# Reading a minibinder interface on a PCRF domain-containing protein

The starting design was an 82-residue, three-helix minibinder set against a PCRF domain-containing protein from Chitinophagales. All structures and binding effects described here came from computational predictions, and none was measured.

Target sequence: MDKLEKLKLMDKILRELEDTINSETALVKKIAQLEAENINLGDRTLEKKLPEIFEQIDNALASTTDLQNEYIAARNKFSKDNKLEEVPEL

Starting binder: VNFTPKERRDIRKAVKRVLKILDKIIELLLGGNYNEAVKQEIIAEIEDLIADVEAGVYAMPDEQREIILSLLRRLLKLLPRQ

Folding the sequences together gives this model.
Amino acid sequence: MDKLEKLKLMDKILRELEDTINSETALVKKIAQLEAENINLGDRTLEKKLPEIFEQIDNALASTTDLQNEYIAARNKFSKDNKLEEVPEL
Amino acid sequence: VNFTPKERRDIRKAVKRVLKILDKIIELLLGGNYNEAVKQEIIAEIEDLIADVEAGVYAMPDEQREIILSLLRRLLKLLPRQ
């Protein structure tokens, strides 16, 4: 694979990471909505479990965001090290 | 659990405020409109709702109060900090 093709794949992966972050954010929204609905219901199982699920998804969101930031740096270093035509940074 | 008519109305109002705050958080995080002023406005809204719930502005049993306070505090964690 030539280096320009590799850079294009790195940019595709970065777009896929952004989509992943958006999906994780939407999941946090859905769990928080269930927690708000449970205020009306007061179910003990939901009261215990939903905050745990919220925290697990929030941790994944933080980890994916960290990976995205690290991979942007890796993509920019690869582009500079190989003197590729500049593709707009993400 | 059976709520009084006032509790039912007040819980509905509080949940509606929570959901509006949540929508704003998600728009900030997913939309192109991020800025520090908007983040600080959302933080203030969350803190105001916490204060109102703690002060008894909304009639609700202690169980519902603890659920809403727990959720609001975790929503603050979603917002990036300086």

The binder laid helices 1 and 3 across a mostly helical face of the target. Along helix 1, a hydrophobic stripe from Ile11 to Leu30 covered the target from Asn40 back to Asn22. Helix 3 reached from the area around target Ile39 to target Phe54, adding salt bridges from binder Glu63 to target Arg44 and from binder Arg74 to target Glu35.

Each step made one mutation in the binder and was compared with the parent, meaning the best design up to that point.

## 1. p.Leu71Trp

The p.Leu71Trp variant's predicted affinity for the target decreased sharply. Binder Leu71, in the middle of helix 3, had rested against target Ala32, Glu35 and Ala36. With tryptophan there, the binder could not be placed reliably. Alanines let a neighboring helix approach closely, so the likely problem was a lack of room for the indole ring. Leucine stayed.

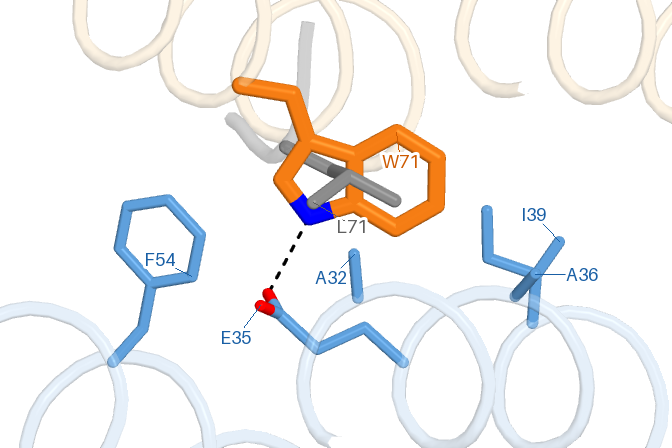
The p.Leu71Trp site, with the old side chain in gray, the new one in orange, and target Ala32, Glu35, Ala36, Ile39 and Phe54 in blue. The close-ups each come from a single predicted structure, whose polar contacts are dashed; the text follows the consensus of the predictions, so the two can differ.

## 2. p.Leu22Trp

Computationally, the binder carrying p.Leu22Trp bound far less favorably than the parent. Leu22 on binder helix 1 had nestled among target Lys29, Ala32 and Gln33, and the variant gave no trustworthy complex. Lysine and glutamine have polar tips, but their carbon stems can cradle a leucine. Tryptophan was probably too bulky for that cradle, and it was dropped.

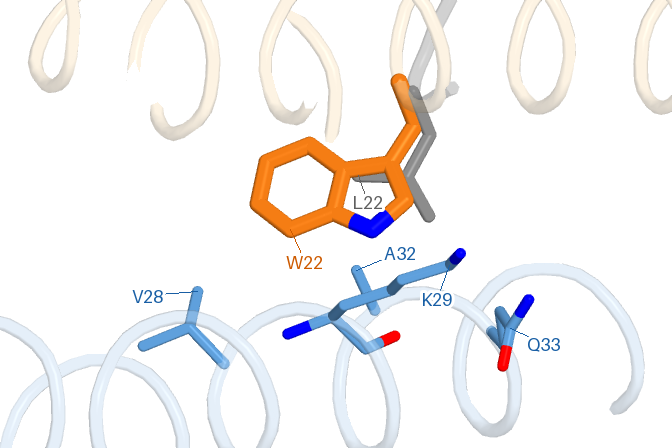
The p.Leu22Trp site beside target Val28, Lys29, Ala32 and Gln33.

## 3. p.Arg74Phe

By prediction, p.Arg74Phe left the binder holding the target much less tightly. Arg74 on binder helix 3 had done two jobs, pairing its charge with target Glu35 while lying against target Pro51 and Phe54. Phenylalanine could at best have replaced the nonpolar contact, although no dependable binding arrangement emerged to show whether it did. The parent was unchanged.

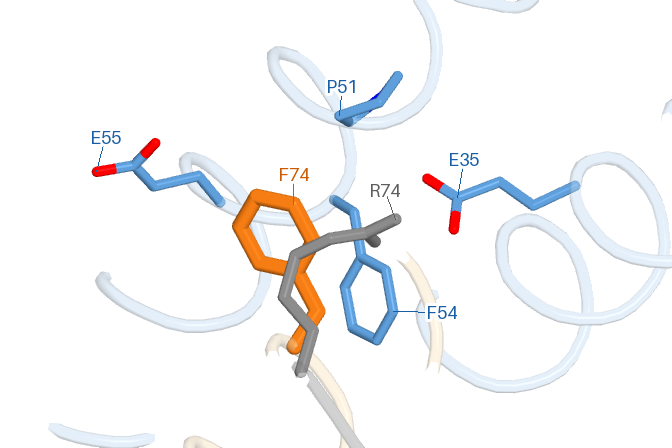
The p.Arg74Phe site with target Glu35, Pro51, Phe54 and Glu55.

## 4. p.Asp23Leu

With p.Asp23Leu, modelled binding deteriorated severely versus the parent. Asp23 on binder helix 1 had only grazed target Lys29, yet the leucine variant had no convincing position on the target. So light a contact hardly explained so large a loss. Opposite charges attract without close packing, however, and the aspartate may have helped align the helix. It was retained.

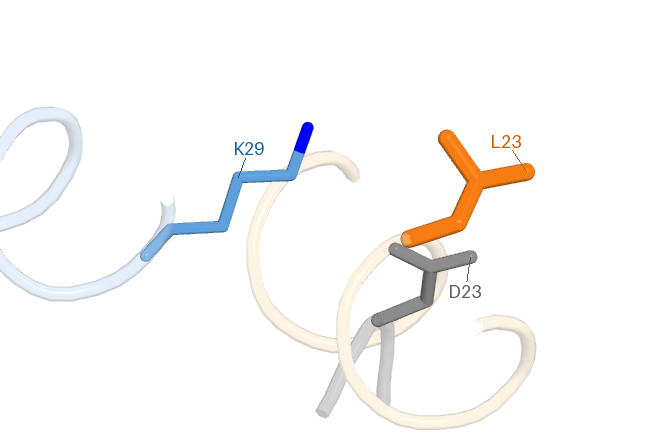
The p.Asp23Leu site near target Lys29.

## 5. p.Ile68Met

The p.Ile68Met variant's computed affinity increased, and it became the parent. At this helix 3 position, both isoleucine and methionine leaned on target Ile39. The contact changes appeared on helix 1, where binder Val18 gained target Ala36, binder Leu19 lost it, and binder Leu30 reached target Ala26.

Isoleucine branches next to the backbone, whereas methionine is unbranched and flexible. That flexibility may have let the bundle settle better while keeping a hydrophobic partner for Ile39.

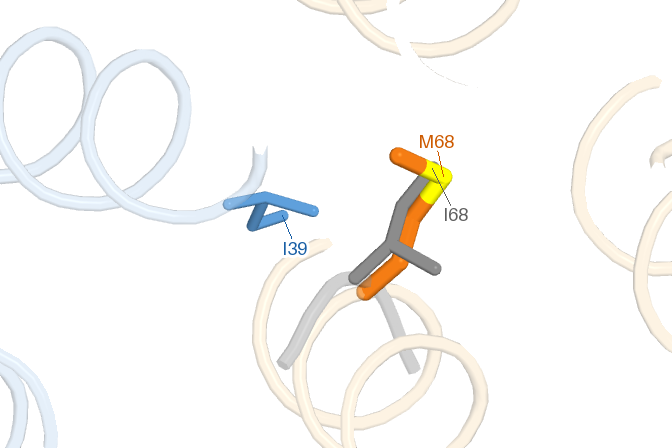
The p.Ile68Met site next to target Ile39.

## 6. p.Glu45Leu

In the calculations, the binder carrying p.Glu45Leu bound comparably to the parent. Position 45 lay on binder helix 2, and neither glutamate nor leucine made lasting contact with the target. Even a swap from charged to hydrophobic seemed to matter little away from the interface. The mutation was not carried forward.

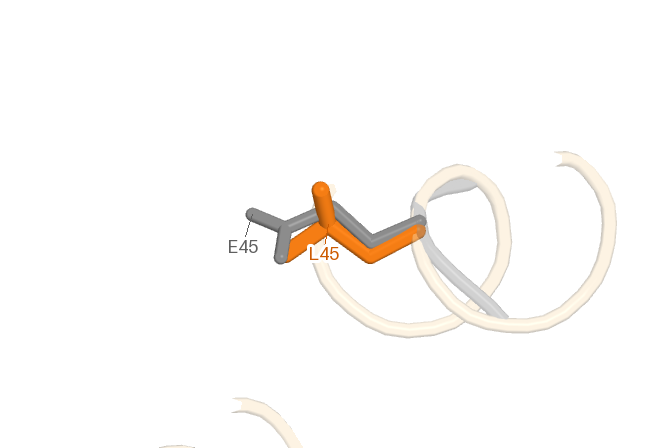
The p.Glu45Leu site, with no target residue close enough to draw.

## 7. p.Met68Phe

The p.Met68Phe mutation was predicted to leave the binder less tightly bound. Phenylalanine still touched target Ile39, as binder Met68 had, so the contacts alone did not explain the drop. With both isoleucine and phenylalanine trailing methionine, hydrophobicity was apparently only part of the requirement, and a pliable shape may have been the rest. Met68 stayed.

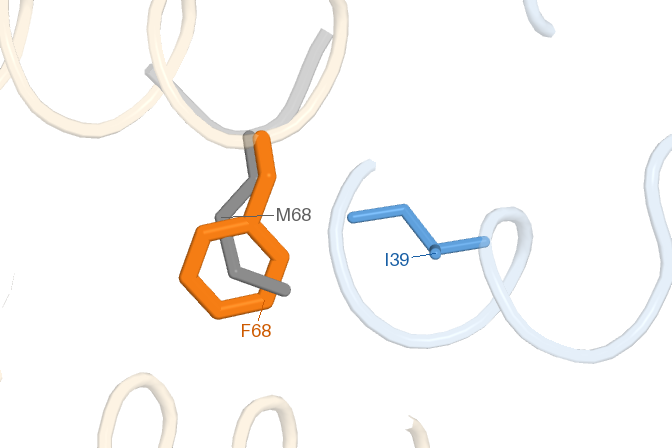
The p.Met68Phe site with target Ile39.

## 8. p.Ile67Gly

With p.Ile67Gly, predicted binding held roughly steady versus the parent. Binder Ile67 had covered target Ile39 and Glu47, while glycine kept only a glancing contact with Ile39. Farther along helix 3, binder Arg74 picked up target Glu55, and binder Arg81 formed a salt bridge with target Asp58. Those gains may have offset the missing side chain and glycine's poor helix propensity. The parent kept Ile67.

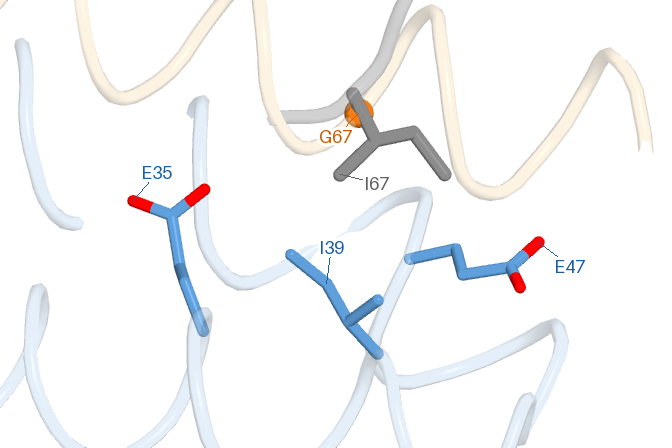
The p.Ile67Gly site among target Glu35, Ile39 and Glu47.

## 9. p.Arg74Phe on the Met68 parent

On this background, the p.Arg74Phe variant's predicted affinity again fell steeply, and the mutation was discarded. This time the contacts could be read: binder Phe74 still met target Phe54, but the salt bridge to target Glu35 was gone. The helix 1 contact changes from step 5 were also reversed. The simplest inference was that contact between aromatic rings could not stand in for the charge pair.

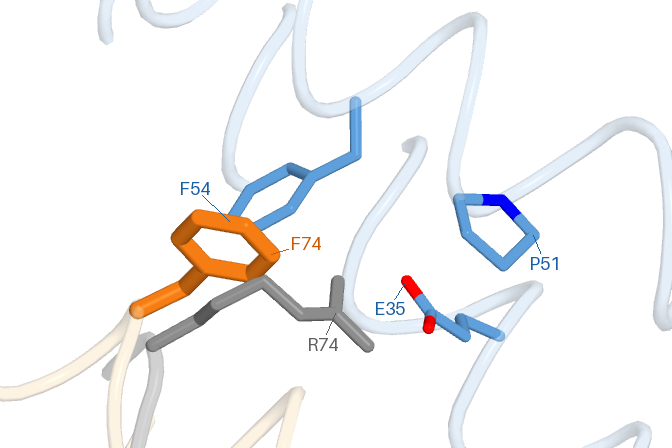
The p.Arg74Phe site beside target Glu35, Pro51 and Phe54.

## 10. p.Met68Arg

Computationally, the binder carrying p.Met68Arg compared very unfavorably with the parent. Binder Met68 had sat against target Ile39, and with arginine the complex could not be modelled with confidence. Arginine is also long and flexible, but its charged tip is costly to remove from water. Placing it against a hydrophobic residue was the probable difficulty, and methionine remained.

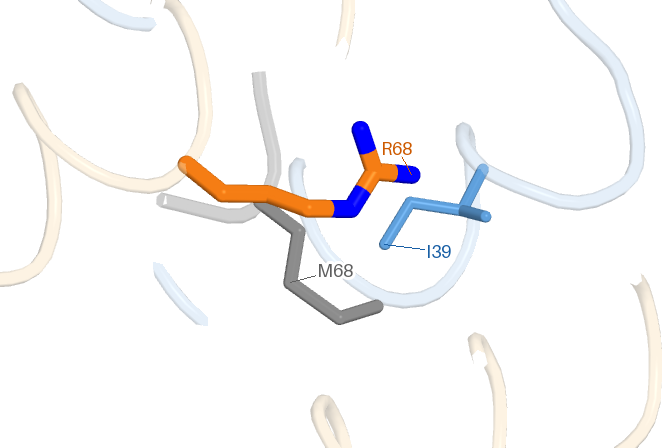
The p.Met68Arg site near target Ile39.

## 11. p.Val57Lys

Judging by the prediction, p.Val57Lys left the binder attached about as tightly as before. Binder position 57 sat in a loop, where neither valine nor lysine consistently reached the target. The added positive charge presumably had no partner close enough to matter, and it was not kept.

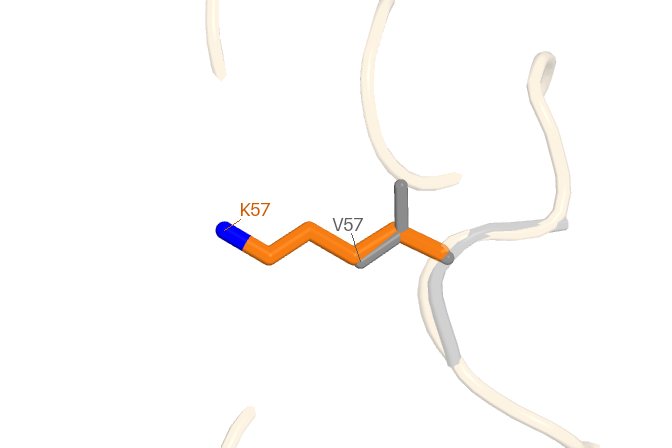
The p.Val57Lys site, with no target residue within drawing distance.

## 12. p.Glu63Arg

With p.Glu63Arg, modelled binding improved over the parent, and the mutation was carried forward alongside Met68. Binder Glu63, near the start of helix 3, had formed a salt bridge with target Arg44 while sitting close to the like charge of target Glu47. Arginine reversed that arrangement, pairing with Glu47 and accepting Arg44 as a like-charged neighbor.

Each version therefore mixed attraction with repulsion, but arginine also lay snugly against both target side chains. That added contact, or a better-placed salt bridge, could have tipped the balance.

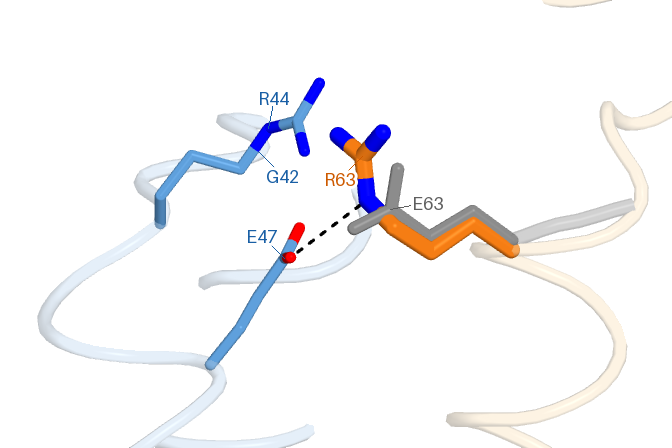
The p.Glu63Arg site with target Gly42, Arg44 and Glu47.

## 13. p.Gln64Asp

The p.Gln64Asp variant's expected affinity decreased. Binder Gln64 had touched target Ile39, whereas the shorter aspartate lost that contact and put a negative charge near target Glu47. Binder Arg63 also lost its close packing with Glu47, and binder Val1 no longer met target Gly42. Repulsion and reduced contact probably both contributed. Glutamine stayed.

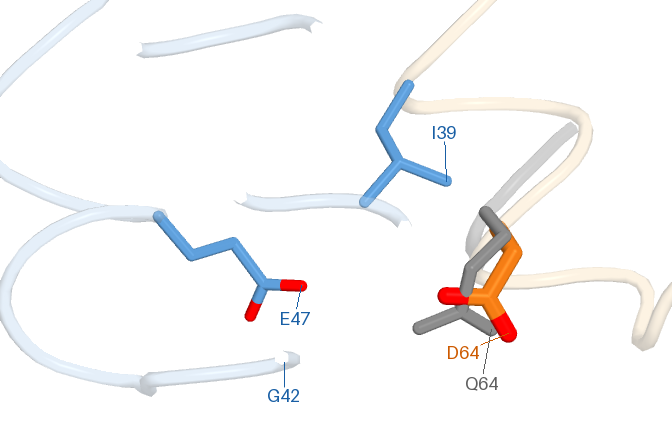
The p.Gln64Asp site beside target Ile39, Gly42 and Glu47.

## 14. p.Val1Asn

As modelled, the binder carrying p.Val1Asn bound on a par with the parent. Val1, at the binder's N-terminus, had rested on Gly42 in a target loop. Asparagine instead made a hydrogen bond to the backbone of target Leu41. Hydrogen bonds at an interface's edge compete with water, which may be why the trade came out even. It was not adopted.

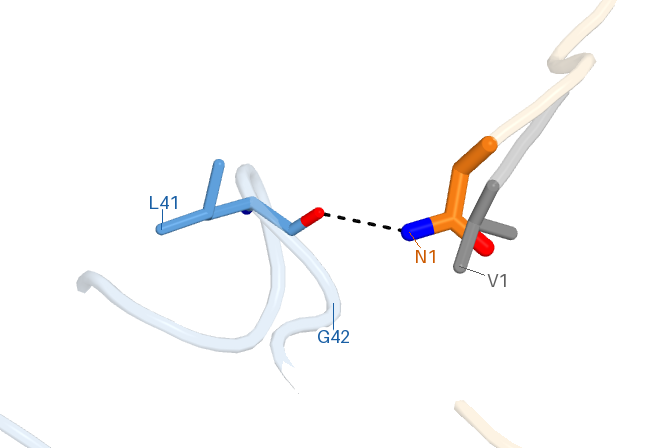
The p.Val1Asn site with target Leu41 and Gly42.

## 15. p.Leu75Met

The prediction for p.Leu75Met was about equally tight binding. Leu75 on binder helix 3 had touched target Phe54, while methionine found no persistent partner on the target. This suggested that the contact was a minor contributor, a reminder that residues can touch without supplying much binding energy. The parent kept leucine.

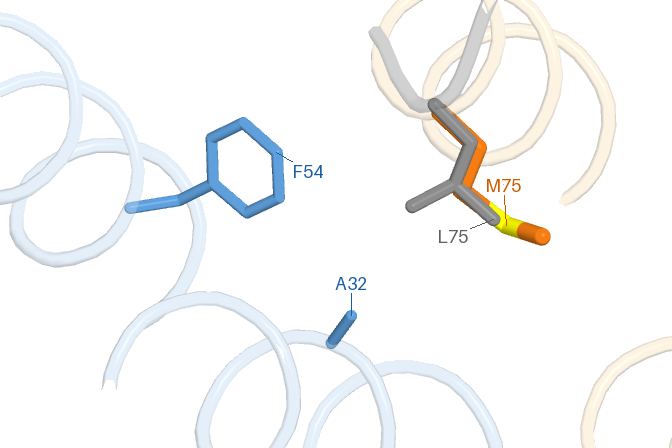
The p.Leu75Met site near target Ala32 and Phe54.

## 16. p.Leu78Trp

With p.Leu78Trp, computed binding improved over the parent, and the mutation was kept. In the parent, binder Leu78 had contacted only target Val28. Tryptophan spread across target Thr25, Val28, Phe54 and Asp58 and made a hydrogen bond to Asp58, although binder Arg63 lost its close packing with target Glu47.

An indole offers a broad nonpolar face and an NH donor, a plausible match for a hydrophobic patch bordered by an aspartate. Unlike binder positions 22 and 71, this site toward the end of helix 3 apparently had room for it.

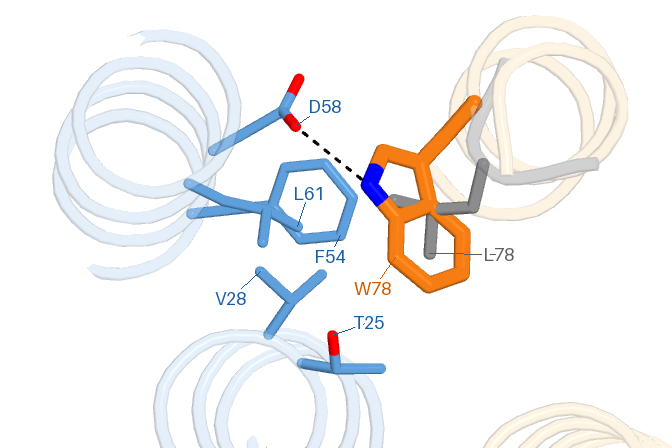
The p.Leu78Trp site among target Thr25, Val28, Phe54, Asp58 and Leu61.

## The resulting design

The best design combined p.Glu63Arg, p.Ile68Met and p.Leu78Trp. It was predicted to bind far better than the start, and its interface was modelled with confidence.

Final binder: VNFTPKERRDIRKAVKRVLKILDKIIELLLGGNYNEAVKQEIIAEIEDLIADVEAGVYAMPDRQREIMLSLLRRLLKWLPRQ

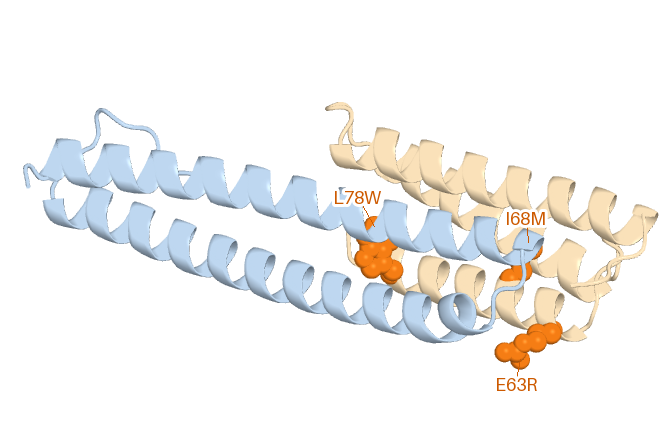
The whole final complex, with the target in pale blue, the binder in pale orange, and side chains that differ from the start as orange spheres.

## What this target wants from a binder

The predictions favored a close-fitting hydrophobic center, with binder Leu22 and Leu71 around target Ala32 and flexible Met68 against target Ile39. Tryptophan was favored at binder position 78, where it could both cover nonpolar surface and hydrogen-bond to target Asp58.

Around that center, they favored matched charges: binder Arg74 with target Glu35, binder Arg63 with target Glu47, and binder Asp23 with target Lys29, all salt bridges in the final model. Neutral glutamine was preferred to aspartate at binder position 64. The substitutions tried at binder positions 1, 45, 57, 67 and 75 made little predicted difference.

The binder choices to avoid, by these predictions, were tryptophan at 22 or 71, phenylalanine or especially arginine at 68, a negative charge at 63 or 64 beside target Glu47, and hydrophobic replacements that stripped the charge from Asp23 or Arg74.